A minibinder against bacterial dTDP-fucosamine acetyltransferase

The surface that this binder covers on bacterial dTDP-fucosamine acetyltransferase combines helices and a connecting loop with strands rich in aromatic and aliphatic side chains. Several acidic residues lie among these nonpolar groups.

Target sequence: MLVRVAQSTDIEMMFDIRTSVTENHQSREEIAELGITPESIAATLATDCCAWIAELAGQSVGFAIANATEATIFGIFVLPKFEGQGAGRALMQAAETWLWSQGLDEIWLLTGNDPSLRAYGFYQHLDWLLTEVVAEGEYAGEAKFTKRRQPCELAS

Starting binder, 92 residues: MRELVEALYRELISRFGPNMAFYIFLAAARVREAARRGEEIDVLEEFSEEFPDEFKDLIREFARRHPGITIEELLIELARVYSYALRKTMRQ

The predicted pose of the binder on its target:
């Protein structure tokens, strides 16, 4: 399993991965109606964001996007047929490590508040803590998970 | 009010193109920075190269018709629609 920083030339492939699934599918046209295009993502990634690509046997199988100013992981996506092979864990490790390197002590993410979803259990398995169900606003009803930077393993 | 802002967002994207979402995001960031510094700004004029006159007129008219929201607050709320769409789109 290889994880690398995404380049601008990877953005089309990220959209290909996102739009290739049947479950929770969105077309590029539907996504563009929300203002999300390869061009708008490229511009967004030129700010305080970073993205990563997971590769398995030379094939790109997933991506993650994080933002340092908001101290957050915007999203993580792994192709369903490649789930359970460590891509999600590797992507999260890269994103978390990068966020810590930006000087952050606590980071967060949002996901659907449904314990039956794979994503919900995935974050708990990675030692993220459910700290809030969002009460108000456009994120109302979503589960907020947080993680604090792990202290140095050296005995103090 | 949220539903009205979401409808406006969709109209702005439809009319001016999806790249407008990024400029809205940048303008909202500038508004937040100005507020932290105690600065007063005319954000629509600062972004005159990015925002067509028709776009600026739509923003001003919406704020005029809804006195409970300022232009600055409206741009921040529009940027939240973009950020929400981004999270929902780029995650499982």
């Amino acid at each position: 399993m290889l994880v690398r920083v995404a380049q601008s030339t990877d953005i089309e492939m990220m959209f290909d991965i996102r739009t290739s699934v049947t479950e929770n599918h969105q077309s590029r046209e539907e996504i563009a109606e929300l203002g999300i295009t390869p061009e708008s993502i490229a511009a967004t990634l030129a700010t305080d964001c970073c993205a990563w690509i997971a590769e398995l046997a030379g094939q790109s199988v997933g991506f993650a996007i994080a933002n340092a100013t908001e101290a957050t992981i915007f999203g993580i996506f792994v192709l369903p047929k490649f789930e359970g092979q460590g891509a999600g864990r590797a992507l999260m490790q890269a994103a978390e490590t990068w966020l810590w390197s930006q000087g952050l002590d606590e980071i967060w993410l949002l996901t659907g508040n449904d314990p039956s979803l794979r994503a919900y259990g995935f974050y708990q398995h990675l030692d993220w803590l459910l700290t809030e169900v969002v009460a108000e606003g456009e994120y109302a009803g979503e589960a907020k998970f947080t993680k604090r930077r792990q202290p140095c393993e050296l005995a103090s | 009010m949220r539903e009205l802002v979401e409808a406006l967002y969709r109209e702005l994207i439809s009319r001016f193109g999806p790249n407008m979402a990024f400029y809205i995001f940048l303008a909202a960031a500038r508004v937040r920075e100005a507020a932290r510094r105690g600065e007063e700004i005319d954000v629509l004029e600062e972004f005159s190269e990015e925002f067509p006159d028709e776009f600026k007129d739509l923003i001003r008219e919406f704020a005029r018709r809804h006195p409970g929201i300022t232009i600055e607050e409206l741009l921040i709320e529009l940027a939240r629609v973009y950020s929400y769409a981004l999270r929902k789109t780029m995650r499982q």

Binder helices 1 and 2 meet the target stretch from L34 to T44. Helix 5 and the short tail after it touch the same stretch and extend to the target's strands, around F74 and W108. All structures and binding outcomes described here come from computation, and none from measurement. Each step tests one substitution in the current lead, the best design up to that point.

Step 1. After F25→V, the binder is predicted to hold the target far more tightly than the starting design does. The phenylalanine, in helix 2, has no stable partner, whereas valine rests against target A43 and T44. Further along, binder A29 reaches target T47, and binder R32 gains a salt bridge to target D48 and contact with T69. A few contacts elsewhere are lost, but the smaller side chain probably lets the helix settle closer. This variant becomes the current lead.

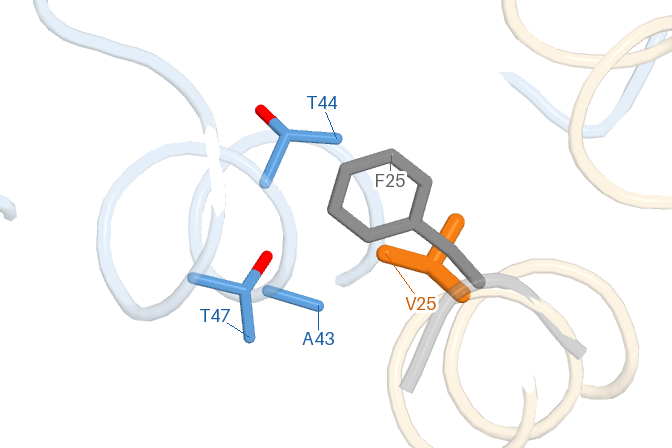
F25→V beside target A43, T44 and T47, with the old binder laid onto the new pose, the old side chain gray, the new one orange and target residues blue. These views use one predicted model apiece and draw its polar contacts as dashes; the text follows the consensus of the predictions, so the two can differ.

Step 2. Following A29→S, the target is expected to be bound about as well as by the current lead. Both small side chains touch target T47 from helix 2, and the added hydroxyl finds no hydrogen-bond partner on the target. Alanine stays.

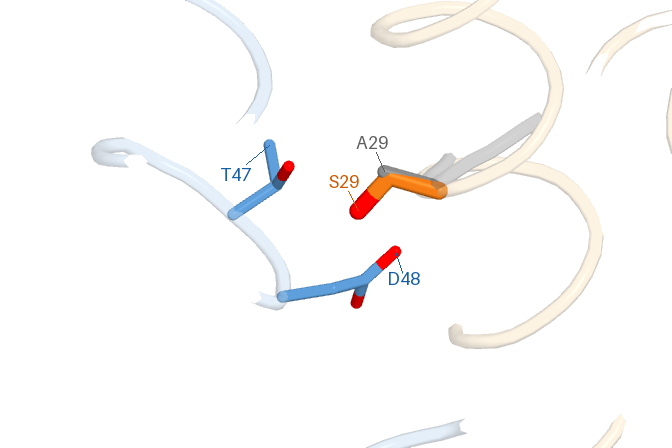
A29→S beside target T47 and D48.

Step 3. Q92→R is flagged for a predicted loss of affinity. The binder's terminal glutamine pairs its backbone with that of target I76, lies against F77 and hydrogen-bonds to the backbone of V78. Arginine only grazes target I76, suggesting that the longer, charged side chain fits poorly where the neutral amide sits. It is not kept.

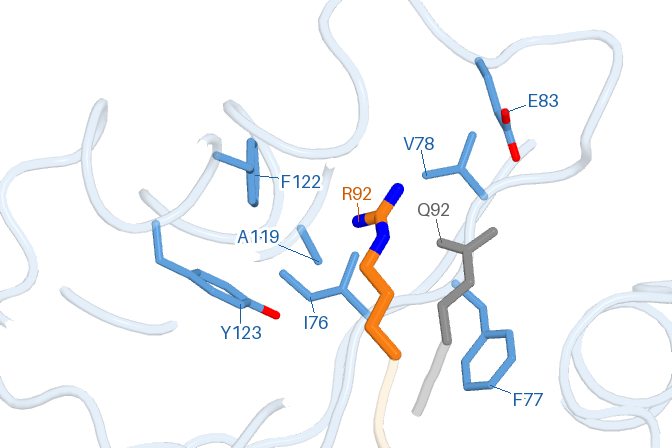
Q92→R among target I76, F77, V78 and E83.

Step 4. If E6→D is made, computed binding stays about level. The glutamate, in helix 1, lies near the like charge of target E138, while the shorter aspartate makes no lasting contact. Any repulsion relieved appears to matter little, and the current lead is unchanged.

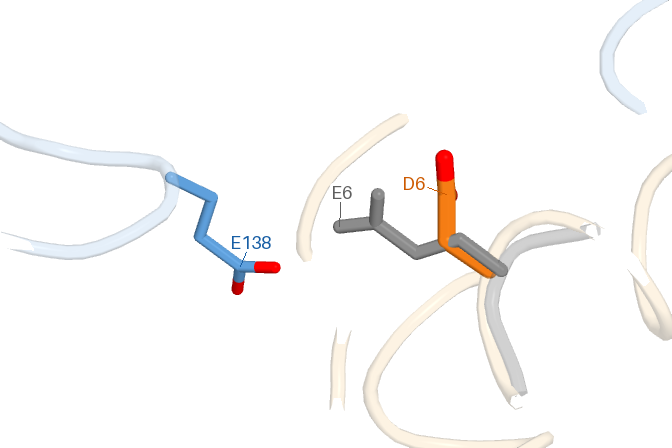
E6→D near target E138.

Step 5. The Q92→F variant is modelled to engage the target less strongly than the current lead does. Phenylalanine keeps the tail's backbone bond to target I76 and contacts I76, R118 and A119. Like arginine, however, it loses the contact with target F77 and the hydrogen bond to V78, which may explain both results. Glutamine is retained.

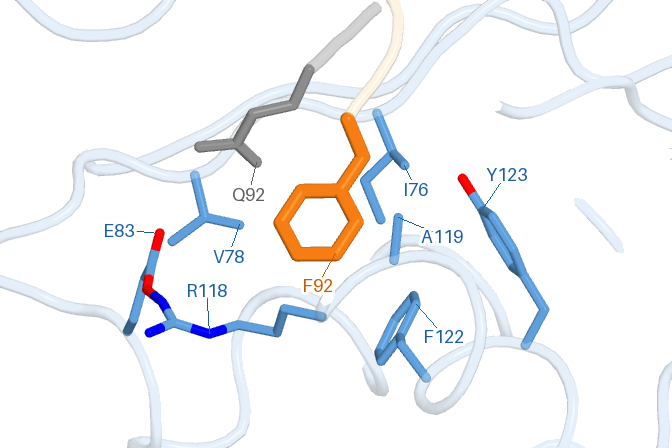
Q92→F among target I76, V78, R118 and A119.

Step 6. Where L26→F is made, predicted affinity is essentially preserved. Leucine in helix 2 touches target A43, and the ring extends this to A46 and T47, while binder F22 loses contact with target S40. The wider coverage brings no clear benefit, so leucine remains.

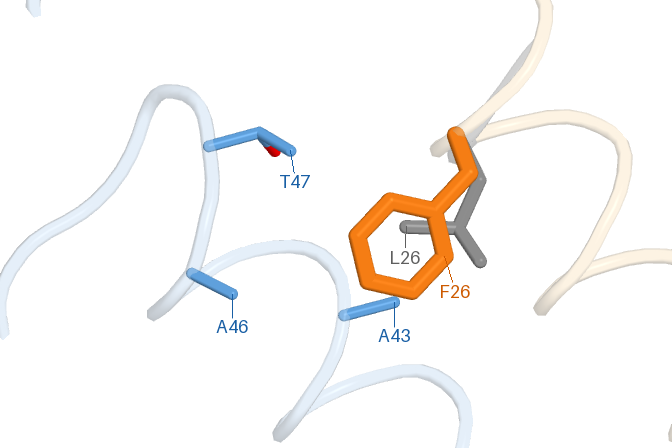
L26→F beside target A43, A46 and T47.

Step 7. After T89→V, the binder is predicted to hold on about as tightly as the current lead. This helix 5 residue hydrogen-bonds to target R18 through its backbone, so the bond survives removal of the hydroxyl. Valine, similar in shape, also keeps the contacts with target I31 and I36. Threonine stays.

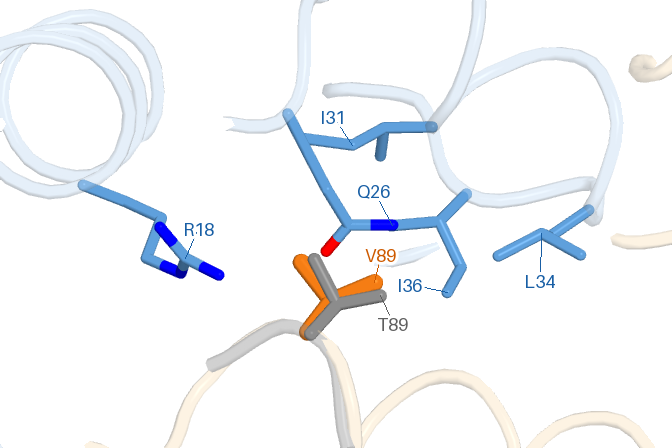
T89→V with target R18, I31 and I36.

Step 8. Following Y84→W, the target is expected to be bound roughly as well as before. Tyrosine in helix 5 lies against target E138 and Y139 and hydrogen-bonds to the E138 backbone. Tryptophan instead contacts target L110 and Y139, bonding to the latter through its own backbone. The exchange appears even and is not adopted.

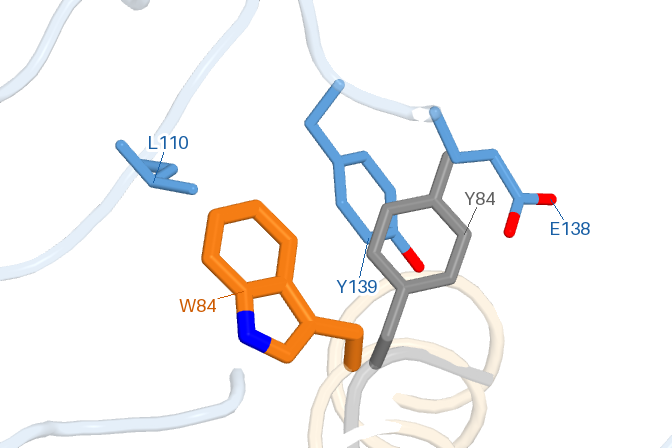
Y84→W beside target L110, E138 and Y139.

Step 9. K88→Y is flagged as making little difference to predicted affinity. Lysine in helix 5 forms a salt bridge with target E142, whereas tyrosine leans on Y139 and E142. Binder R87 also loses its hydrogen bond to target Y139. New packing may offset the lost polar interactions, and the current lead keeps lysine.

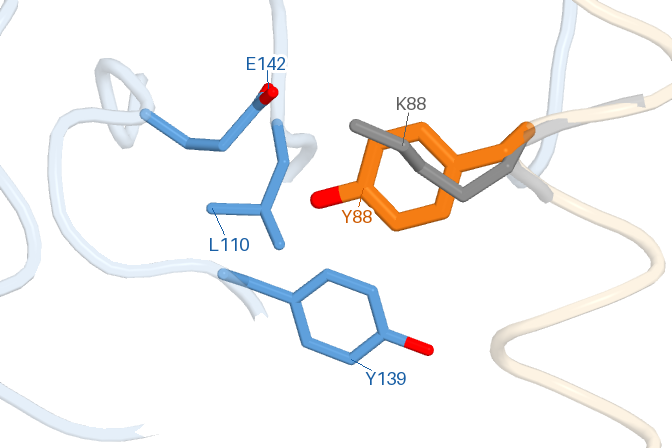
K88→Y beside target L110, Y139 and E142.

Step 10. If A21→Q is made, computed binding falls sharply. Alanine in helix 2 fits against target G35, whose lack of a side chain allows a close approach. Glutamine merely brushes target S40, A43 and T44, and binder Y9 loses its hydrogen bond to target L34 as binder I13 and P18 leave target G35. The extra bulk probably pushes the binder off this loop. Alanine is retained.

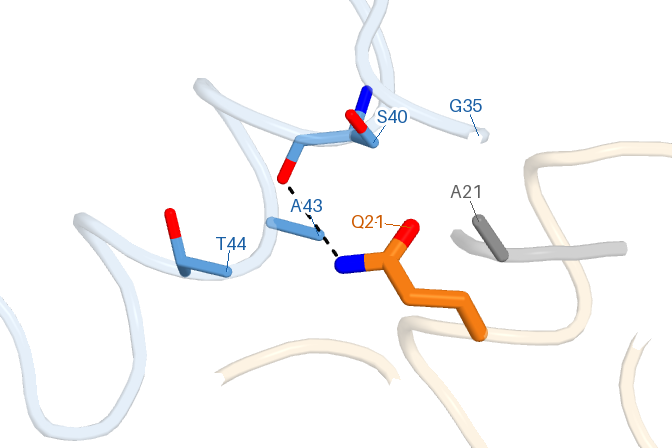
A21→Q with target G35, S40, A43 and T44.

Step 11. The Y9→Q variant is modelled to engage the target much less strongly than the current lead does. From helix 1, tyrosine both lies against target L34 and hydrogen-bonds to its backbone. Glutamine makes no persistent contact, presumably because it lacks the reach and rigid surface of the ring. The substitution is dropped.

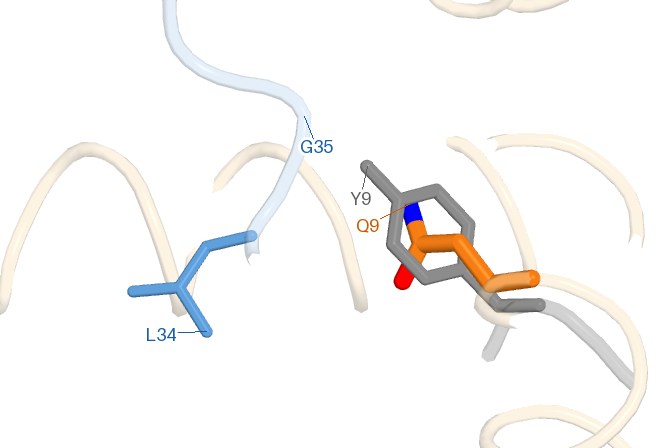
Y9→Q beside target L34 and G35.

Step 12. Where A85→S is made, predicted affinity holds about steady. Alanine and serine both touch target L34 from helix 5, and the hydroxyl adds no bond to the target. The current lead stands.

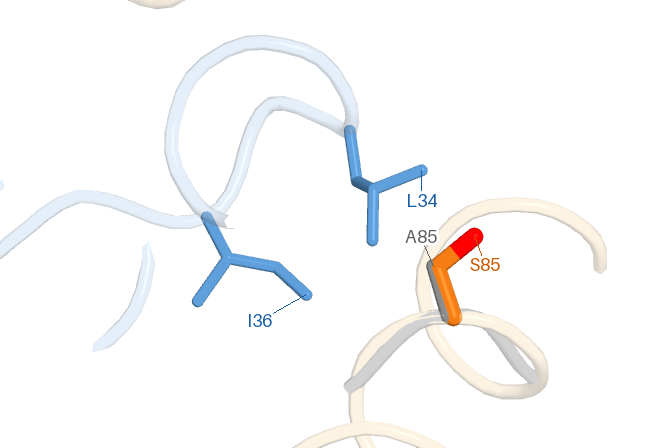
A85→S beside target L34 and I36.

Step 13. After A85→Y, the binder is predicted to grip the target more tightly than the current lead does. Tyrosine spans target L34 and I36, plausibly covering nonpolar surface that alanine and serine leave open. Binder E6 also no longer sits close to target E138, while binder P18 and T89 lose touch with target G35 and I36, respectively. The substitution is carried forward.

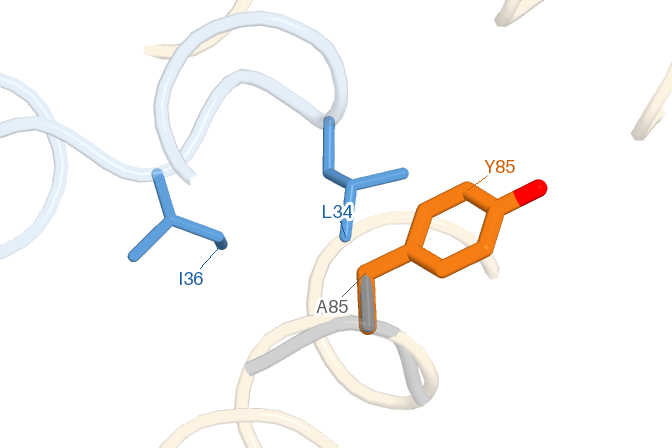
A85→Y beside target L34 and I36.

Step 14. Following F22→A, the target is expected to be bound better than by the current lead. Phenylalanine in helix 2 contacts target E39, S40 and A43, but alanine touches only S40. Elsewhere, binder Q92 regains a backbone bond to target I76 seen in earlier models. The local contacts do not explain the gain, though a bulky ring may suit this partly polar patch poorly. This variant becomes the current lead.

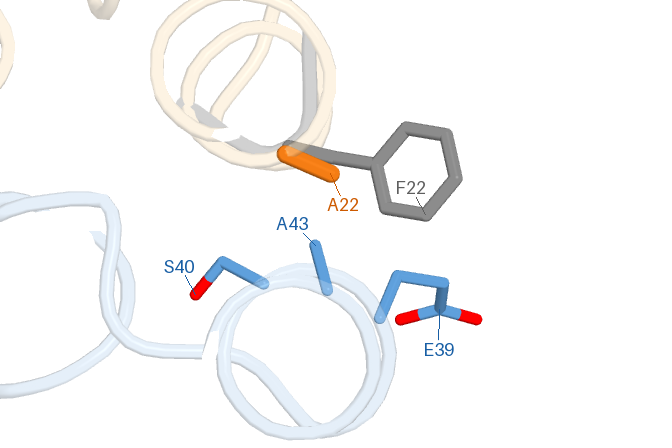
F22→A beside target E39, S40 and A43.

Step 15. T89→V, now made alongside binder Y85 and A22, is again flagged as about neutral for predicted affinity. Valine keeps the backbone bond to target R18 and the contact with I31, and adds I36. That extra contact seems to count for little, and threonine remains.

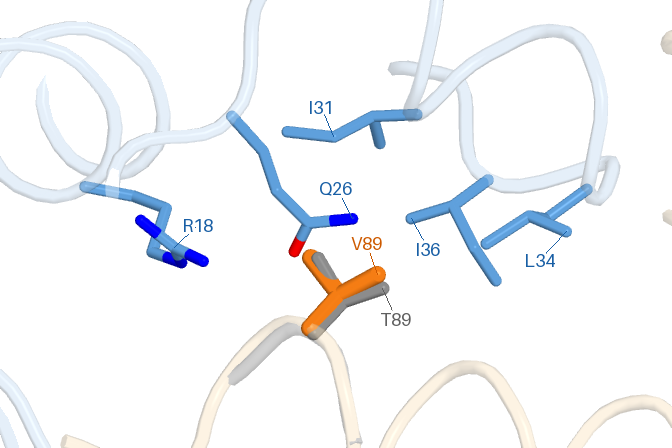
T89→V with target R18, I31, L34 and I36.

Step 16. If R87→H is made, computed binding stays about where it is. Arginine in helix 5 hydrogen-bonds to target T72, Y139 and the I73 backbone, and lies among F74, W108, L110 and Y139. Histidine loses those bonds but keeps the packing and also touches target T72, which suggests that filling this site matters more than bonding within it. Arginine stays.

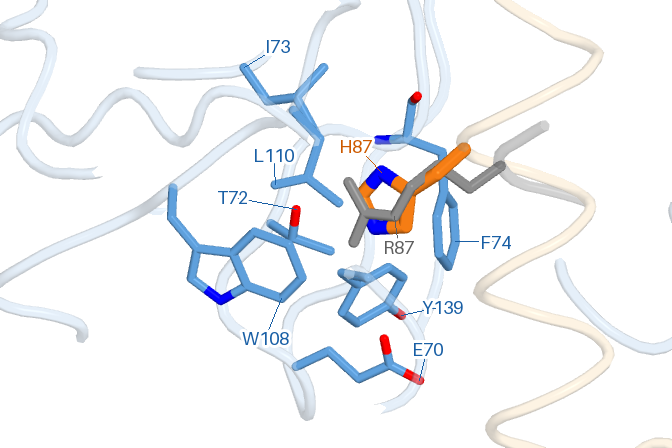
R87→H among target T72, I73, F74, W108, L110 and Y139.

The highest-ranked design of the series carries F25→V + A85→Y + F22→A. It is predicted to bind far better than the start, and its interface is modelled with confidence.

Final binder: MRELVEALYRELISRFGPNMAAYIVLAAARVREAARRGEEIDVLEEFSEEFPDEFKDLIREFARRHPGITIEELLIELARVYSYYLRKTMRQ

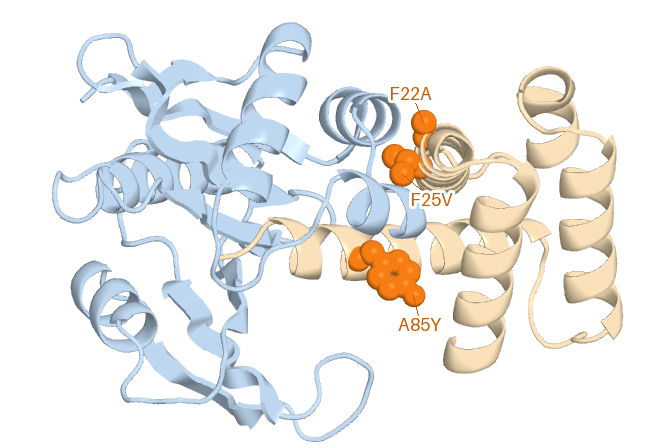
The whole final complex, with the target pale blue, the binder pale orange and the side chains from F25→V + A85→Y + F22→A as orange spheres.

Against this target, the predictions favor compact side chains where helix 2 comes close: alanine at binder positions 21 and 22, and valine at 25. Around target L34 they favor tyrosine at binder position 9, for packing and a bond to the backbone, and at 85, probably for nonpolar coverage. At binder position 92 they favor glutamine, which engages target I76 to V78.

Helix 5 supplies much of the remaining interface. Binder Y82, L86 and M90 meet nonpolar target residues but are untested, while positions 84, 87, 88 and 89 tolerate the replacements tried, all of which stay in contact with the target. For predicted affinity, the things to avoid in the binder are glutamine at 21, phenylalanine at 22 or 25, loss of the tyrosine at 9, and arginine or phenylalanine in place of the terminal glutamine.